The target is a bacterial methionine--tRNA ligase, possibly a single domain of it.

Target sequence: MAPAGAPATNAAAAAPGGTEIALDEFARVDLRTAKIVAAERVQGADKLLKLTVDIGAETRTIVAGIANRYAPEALVGRTIVVVANLKPAKLRGVLSQGMLLAASDATGQPYILTTEEPVPPGLKVK

Starting minibinder: HPRKPPSEQTPQEQMEDFIDDMIEAFDALDRRLEAAGDKKGLALARAGFNDFWQFVDAFKLYLMNN

Predicted starting complex, target first:
Amino acid sequence: MAPAGAPATNAAAAAPGGTEIALDEFARVDLRTAKIVAAERVQGADKLLKLTVDIGAETRTIVAGIANRYAPEALVGRTIVVVANLKPAKLRGVLSQGMLLAASDATGQPYILTTEEPVPPGLKVK
Amino acid sequence: HPRKPPSEQTPQEQMEDFIDDMIEAFDALDRRLEAAGDKKGLALARAGFNDFWQFVDAFKLYLMNN
């Protein structure tokens, strides 16, 4: 039997069980396929890669902390999934204009997401 | 070039500076552990950096909404 009391605010009651989102909230994130056209280590930052990616409409720079797992030369030509509507952030002097999607294992190692088959850059991901 | 004083920085600039400092600290830690031959310590430091990078990604998402 739940205790009777003052109504909880939605903010207080939502924290443990309020993780559901509406479809419109998910749709605000602009997910796209992209192709890595260049990759290099960030000078002075051994764990960072600077990726030049084709998102169909333009090329972008993305900075990602994946160099411990991924060599730059192994990434060129790969299809990735990116968030295309982030504000830029400056990381170690490089303007990062997006974020790639990766899954993390229990030790935090990143595994970049890709498509099952080669696809053009710039496709919407839903 | 010297950073702006904190009183002249936006919150985004303050966070970017913090992130830059942490990236540098993790690189320095890796170098010391590699030089010492401490493979277990290096694996721990790299796992710590991976966790830290999840915070960096969360910061990028925070900027989208703010």

All structures and outcomes here come from computed predictions of the interface, not from measurements of affinity.

## Round 1: L63F

Binder L63, on the second helix, rests against target K87. What does an aromatic ring do here?

Prediction: Binding is essentially unchanged, and the starting design remains the running best. F63 only grazes K87, while binder M64 picks up target V29.

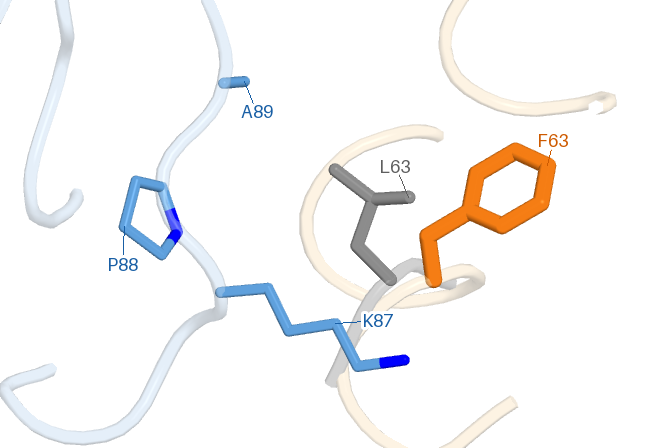
L63F beside target K87, P88 and A89, with the old side chain gray, the new one orange and target residues blue. Each close-up shows one of several predicted models, with close polar atoms joined by dashes; a bond that most other predictions lack is treated as absent in the text.

## Round 2: E24H/N50Q

Binder E24, on the first helix, brushes target R92, and N50, on the second, lies against target G108. How does E24H/N50Q fare?

Prediction: The effect is negative. H24 stays marginal, while Q50 hydrogen-bonds to the target's G65 backbone and touches G108 and P110. These added contacts do not explain the decline.

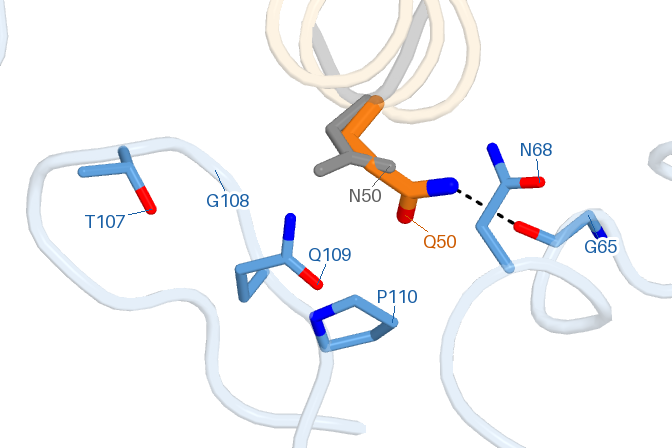
N50Q with target G65, N68 and T107 to P110.

## Round 3: D51Y

Binder D51, on the second helix, scarcely reaches target G108. What follows from a tyrosine?

Prediction: Binding is improved, and D51Y enters the running best. Y51 lies against target T107 and G108 and hydrogen-bonds to the A106 backbone. The benefit may come from covering this loop, from removing an acid near target D105, or both.

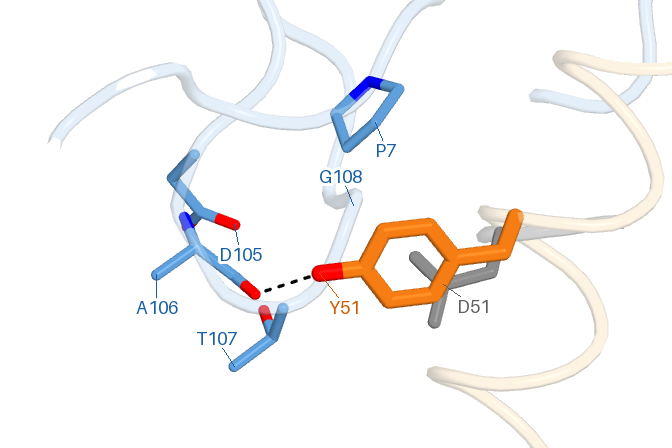
D51Y with target D105 to G108.

## Round 4: R46L/L63D

Binder R46 contacts target N68, and the backbone of binder L63 now hydrogen-bonds to target K87. What happens when one loses a charge and the other gains one?

Prediction: Binding is about unchanged, so neither substitution is kept. L46 still meets N68, D63 hardly touches K87, and target L86 passes from binder M64 to L61. Neither original side chain seems essential.

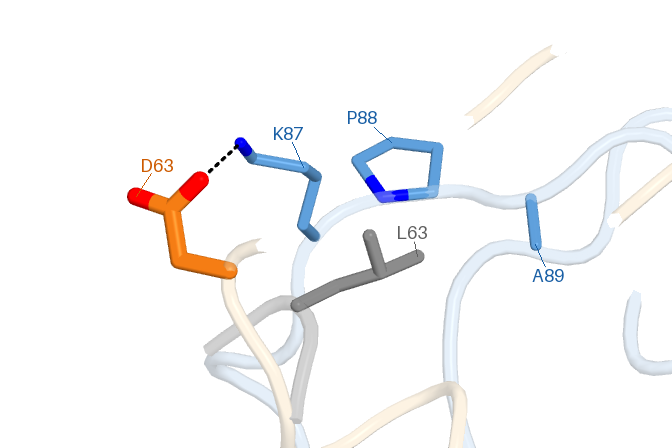
L63D with target K87, P88 and A89.

## Round 5: R46N/N50H

Binder R46 sits against target N68, and binder N50 against target G108. How do asparagine and histidine compare?

Prediction: Binding is reduced. N46 hydrogen-bonds to N68, and H50 spreads over target G108 to P110. However, target K47 loses its salt bridge with binder D27 and its hydrogen bond to the binder's F26 backbone, which may outweigh those gains.

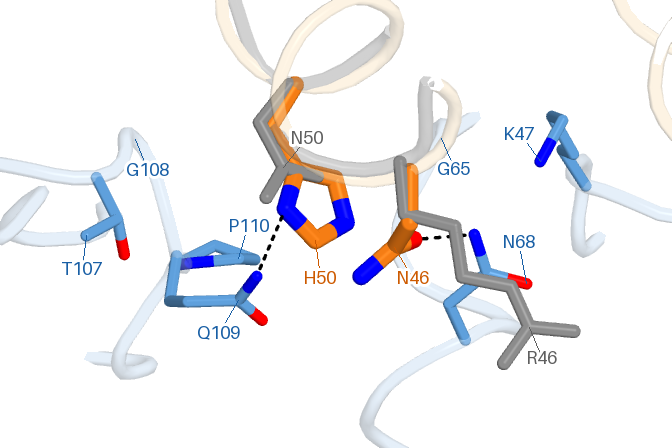
R46N/N50H with target K47, G65, N68 and T107 to P110.

## Round 6: I19V/F49I

Binder I19, on the first helix, grazes target L91, while F49, on the second, covers target K47 and G65. What do smaller, branched side chains do?

Prediction: The effect is strongly negative. V19 contacts L91, but I49 keeps K47 without reaching G65. Contacts shift nearby, with binder I23 leaving target L48. Losing the ring's broad surface is a plausible cause, though I19V may contribute.

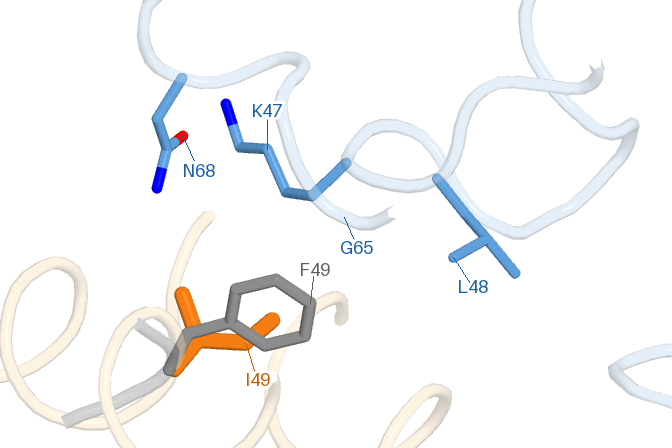
F49I with target K47, L48, G65 and N68.

## Round 7: W53L

Binder W53, midway along the second helix, touches target L48, V63, A64, G65 and L91. How does leucine compare?

Prediction: Binding is sharply reduced, and the model cannot place the binder reliably. Leucine is hydrophobic too, but probably too small to span this patch. As the only substitution, it points to W53 as an anchor.

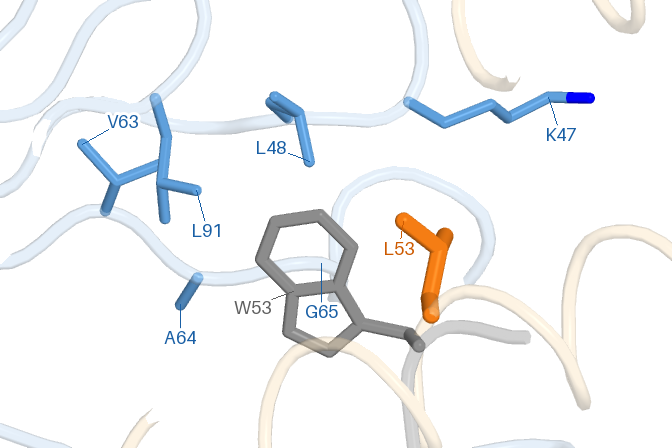
W53L with target K47, L48, V63 to G65 and L91.

## Round 8: Q12V/D20E/F49Y/N66Y

Binder Q12 and D20 hydrogen-bond to the target backbone at P88 and R92. Binder F49 covers target K47 and G65, and the backbone of the binder's terminal N66 bonds to target K87. What if all four change?

Prediction: The effect is heavily negative, leaving no trustworthy bound structure. Valine cannot make glutamine's side-chain hydrogen bond, but any of the four could be responsible.

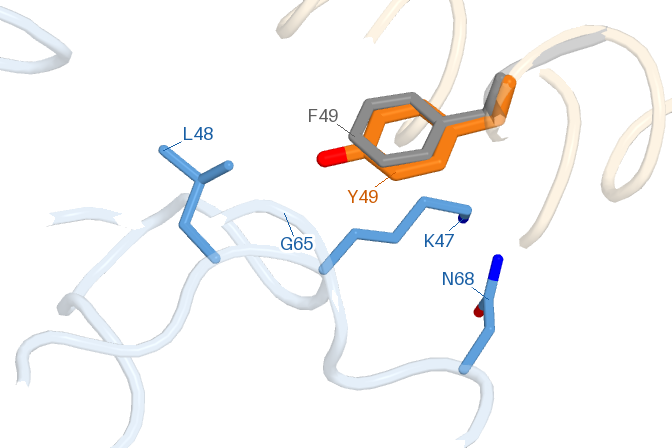
F49Y with target K47, L48, G65 and N68.

## Round 9: D27V/L63E

Binder D27, on the first helix, touches target A45 and D46, bonds to the D46 backbone despite their like charges, and forms a salt bridge with K47. The binder's L63 backbone bonds to target K87. What comes of D27V/L63E?

Prediction: Binding is greatly reduced, with no dependable placement. Since position 63 tolerated an acid in round 4, suspicion falls on valine, which can supply neither the salt bridge nor the side-chain hydrogen bond.

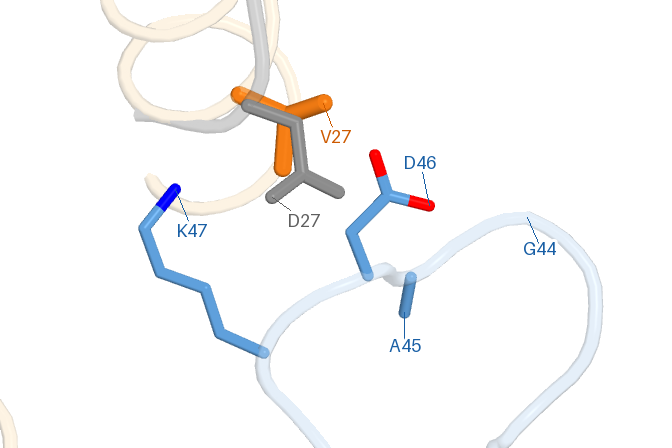
D27V, laid onto the earlier design's pose, with target G44 to K47.

## Round 10: D27Y/F49D/N50I/Y51T

Binder D27 engages the target's A45 to K47 loop, F49 covers target K47 and G65, N50 meets target G108, and Y51 lies along target A106 to G108. How does replacing them together turn out?

Prediction: The effect is strongly negative, and the binder's position becomes uncertain. A salt bridge partner and two rings are replaced at once, so no single cause can be assigned.

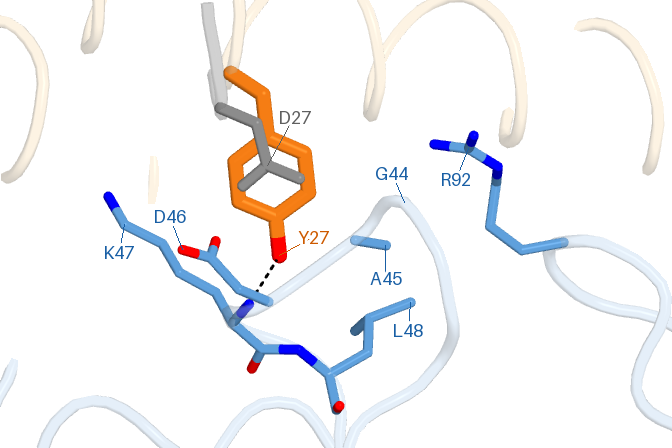
D27Y with target G44 to L48 and R92.

## Round 11: S7G/F49W

Binder S7, in a loop, has no lasting target contact, while F49 lies on target K47 and G65. What do glycine and tryptophan bring?

Prediction: The effect is positive, and both join the running best. W49 keeps those contacts, adds target L48 and hydrogen-bonds to the G65 backbone. Binder E16, N50 and K60 also gain contacts, with target A89, T107 and L86 respectively. G7 stays clear of the target, so tryptophan's wider ring and its NH donor are the likelier, though not isolated, cause.

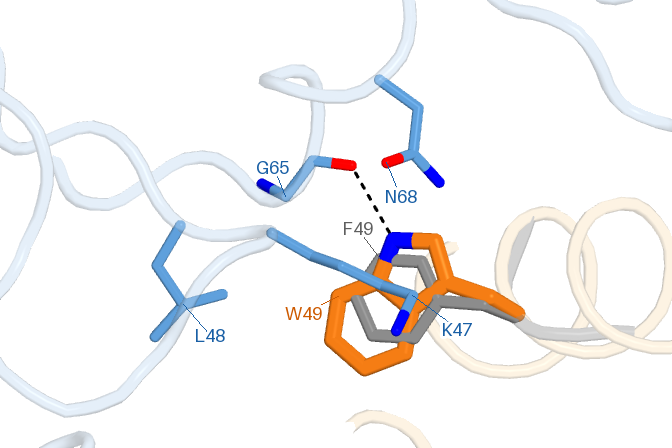
F49W with target K47, L48, G65 and N68.

## Round 12: R31K/L63F

Binder R31, on the first helix, skims target D46, and binder L63 leans on target K87. Does R31K/L63F shift the outcome?

Prediction: Binding is effectively unchanged, and neither is retained. K31 remains peripheral, F63 makes no lasting contact, and binder V56 loses target L91. Position 63 again appears to matter little.

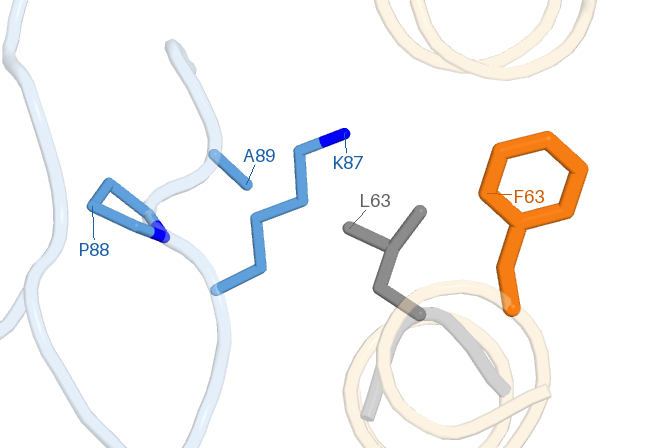
L63F with target K87, P88 and A89.

## Round 13: P2K/I19F/D57E/K60M

Binder P2 has no steady target contact, I19 touches target L91, and D57 touches target M99. Binder K60 contacts target L86 and bonds to the V63 backbone. What is the combined effect?

Prediction: Binding is improved, and all four pass into the running best. K2 stays clear, F19 keeps L91 and E57 keeps M99. M60 trades lysine's contacts for target A89, L91 and M99. A flexible, uncharged side chain plausibly suits that hydrophobic patch, but the credit belongs to the group.

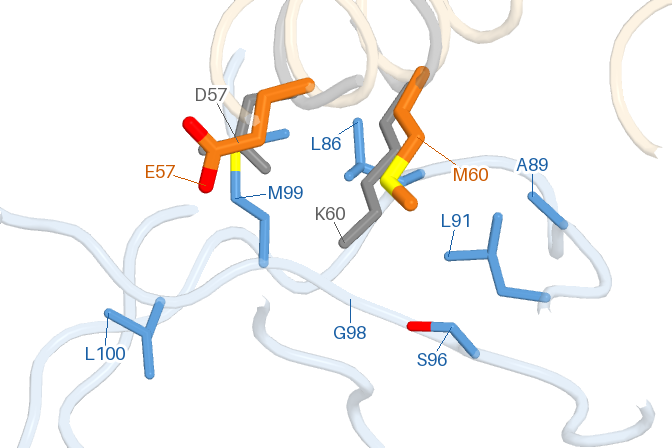
D57E/K60M with target L86, A89, L91 and M99.

## Round 14: Y51Q

Binder Y51 rests on target T107 and G108 and bonds to the A106 and G108 backbone. How does glutamine compare?

Prediction: Binding is roughly unchanged, and Y51 stays. Q51 only brushes the loop, binder N50 loses its bond to target T107, and binder M60 leaves target M99. Perhaps round 3 owed more to removing aspartate than to adding the ring.

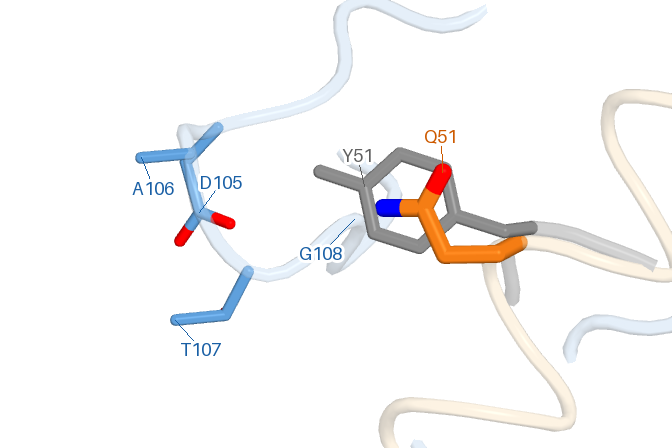
Y51Q with target D105 to G108.

## Round 15: D20E

Binder D20 lies against target R92 and bonds to its backbone. What does one extra methylene do?

Prediction: The effect is negative. E20 forms a salt bridge with R92 but gives up the backbone bond, and binder V56 and M60 both lose target L91. The shorter acid probably holds this loop in a better position.

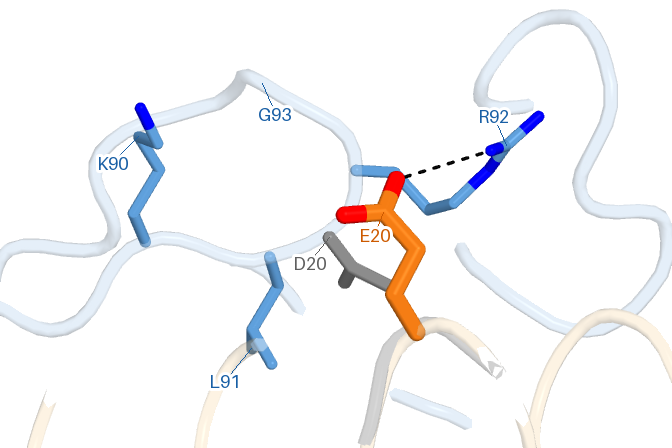
D20E with target K90 to G93.

## Round 16: V56I

Binder V56, on the second helix, touches target L91. What does isoleucine change?

Prediction: Binding is practically unchanged, so V56 remains. I56 meets the same leucine, while binder M64 loses target N85. Either branched hydrophobic residue seems adequate.

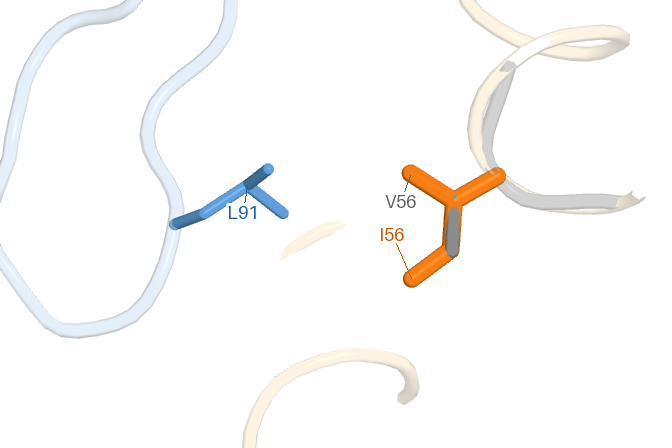
V56I with target L91.

## Round 17: M64L

Binder M64, near the end of the second helix, contacts target N85 and L86. How does leucine fare?

Prediction: The effect is about neutral, and M64 is retained. L64 keeps both contacts and adds target V29, apparently too little to matter at this edge.

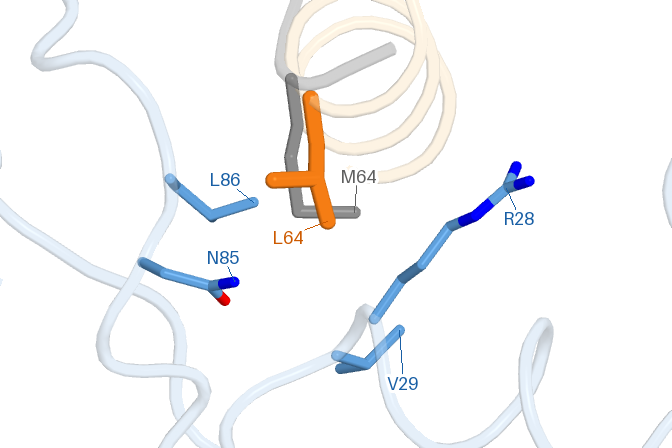
M64L with target R28, V29, N85 and L86.

## Round 18: D20S/D27T/R31K/M64F

Binder D20 bonds to the target's R92 backbone, and D27 engages target A45 to K47. Binder R31 now forms a salt bridge with target D46, and M64 touches target N85 and L86. What do these four substitutions do?

Prediction: Binding is reduced by a wide margin. S20 preserves the backbone bond and F64 adds target R28, but T27 and K31 barely reach their loop, and binder M60 loses target L91. The lost salt bridges are a likely cause, consistent with the earlier D27 replacements.

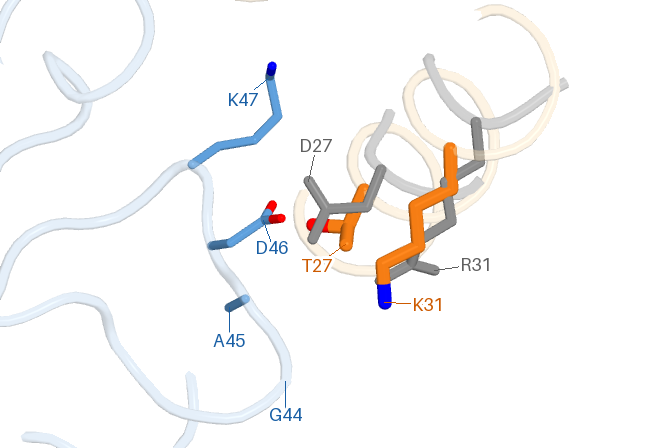
D27T/R31K with target G44 to K47.

## Round 19: I23K/N50P/Y51W/M60F

Binder I23 touches target L48 and R92, N50 and Y51 bond to the target's A106 to G108 loop, and M60 covers target A89, L91 and M99. Where does this combination lead?

Prediction: The effect is severely negative, with no reliable complex. Proline may distort the second helix, and lysine puts a positive charge near target R92, but these explanations cannot be separated.

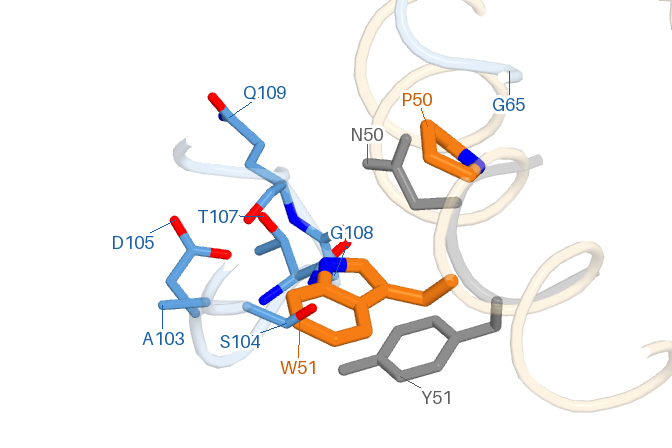
N50P/Y51W, laid onto the earlier design's pose, with target G65, A103 to D105 and T107 to Q109.

## What the predictions favor

The best design is that of round 13, carrying P2K/S7G/I19F/F49W/D51Y/D57E/K60M. Its interface is confidently modelled, and its predicted binding is much improved over the start.

Final sequence: HKRKPPGEQTPQEQMEDFFDDMIEAFDALDRRLEAAGDKKGLALARAGWNYFWQFVEAFMLYLMNN

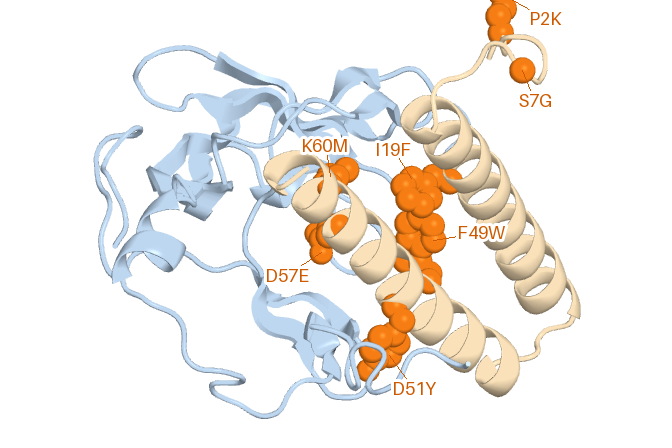
The final complex, with the target pale blue, the binder pale orange and side chains that differ from the start as orange spheres.

The predictions favor broad hydrophobic coverage at the center. Binder W53 spans target L48, V63 to G65 and L91, and W49 adds both packing and a backbone hydrogen bond beside it. Binder F19, V56 and M60 gather around target L91, while I23 meets target L48.

Around that center, they favor well-placed polar groups. Binder D20 bonds to the target's R92 backbone, D27 and D30 pair with target K47, and R31 pairs with target D46. Binder Q12 and E16 bond to the target's P88 and K90 backbone, though neither was tested alone. Position 50 fares best as asparagine, and position 51 accepts tyrosine or glutamine. Positions 56, 63 and 64 allow some variation.

The predictions argue against shrinking W53 or lengthening D20. On the less direct evidence of combined substitutions, they also disfavor removing the acid at 27, replacing N50, or putting a smaller side chain at 49.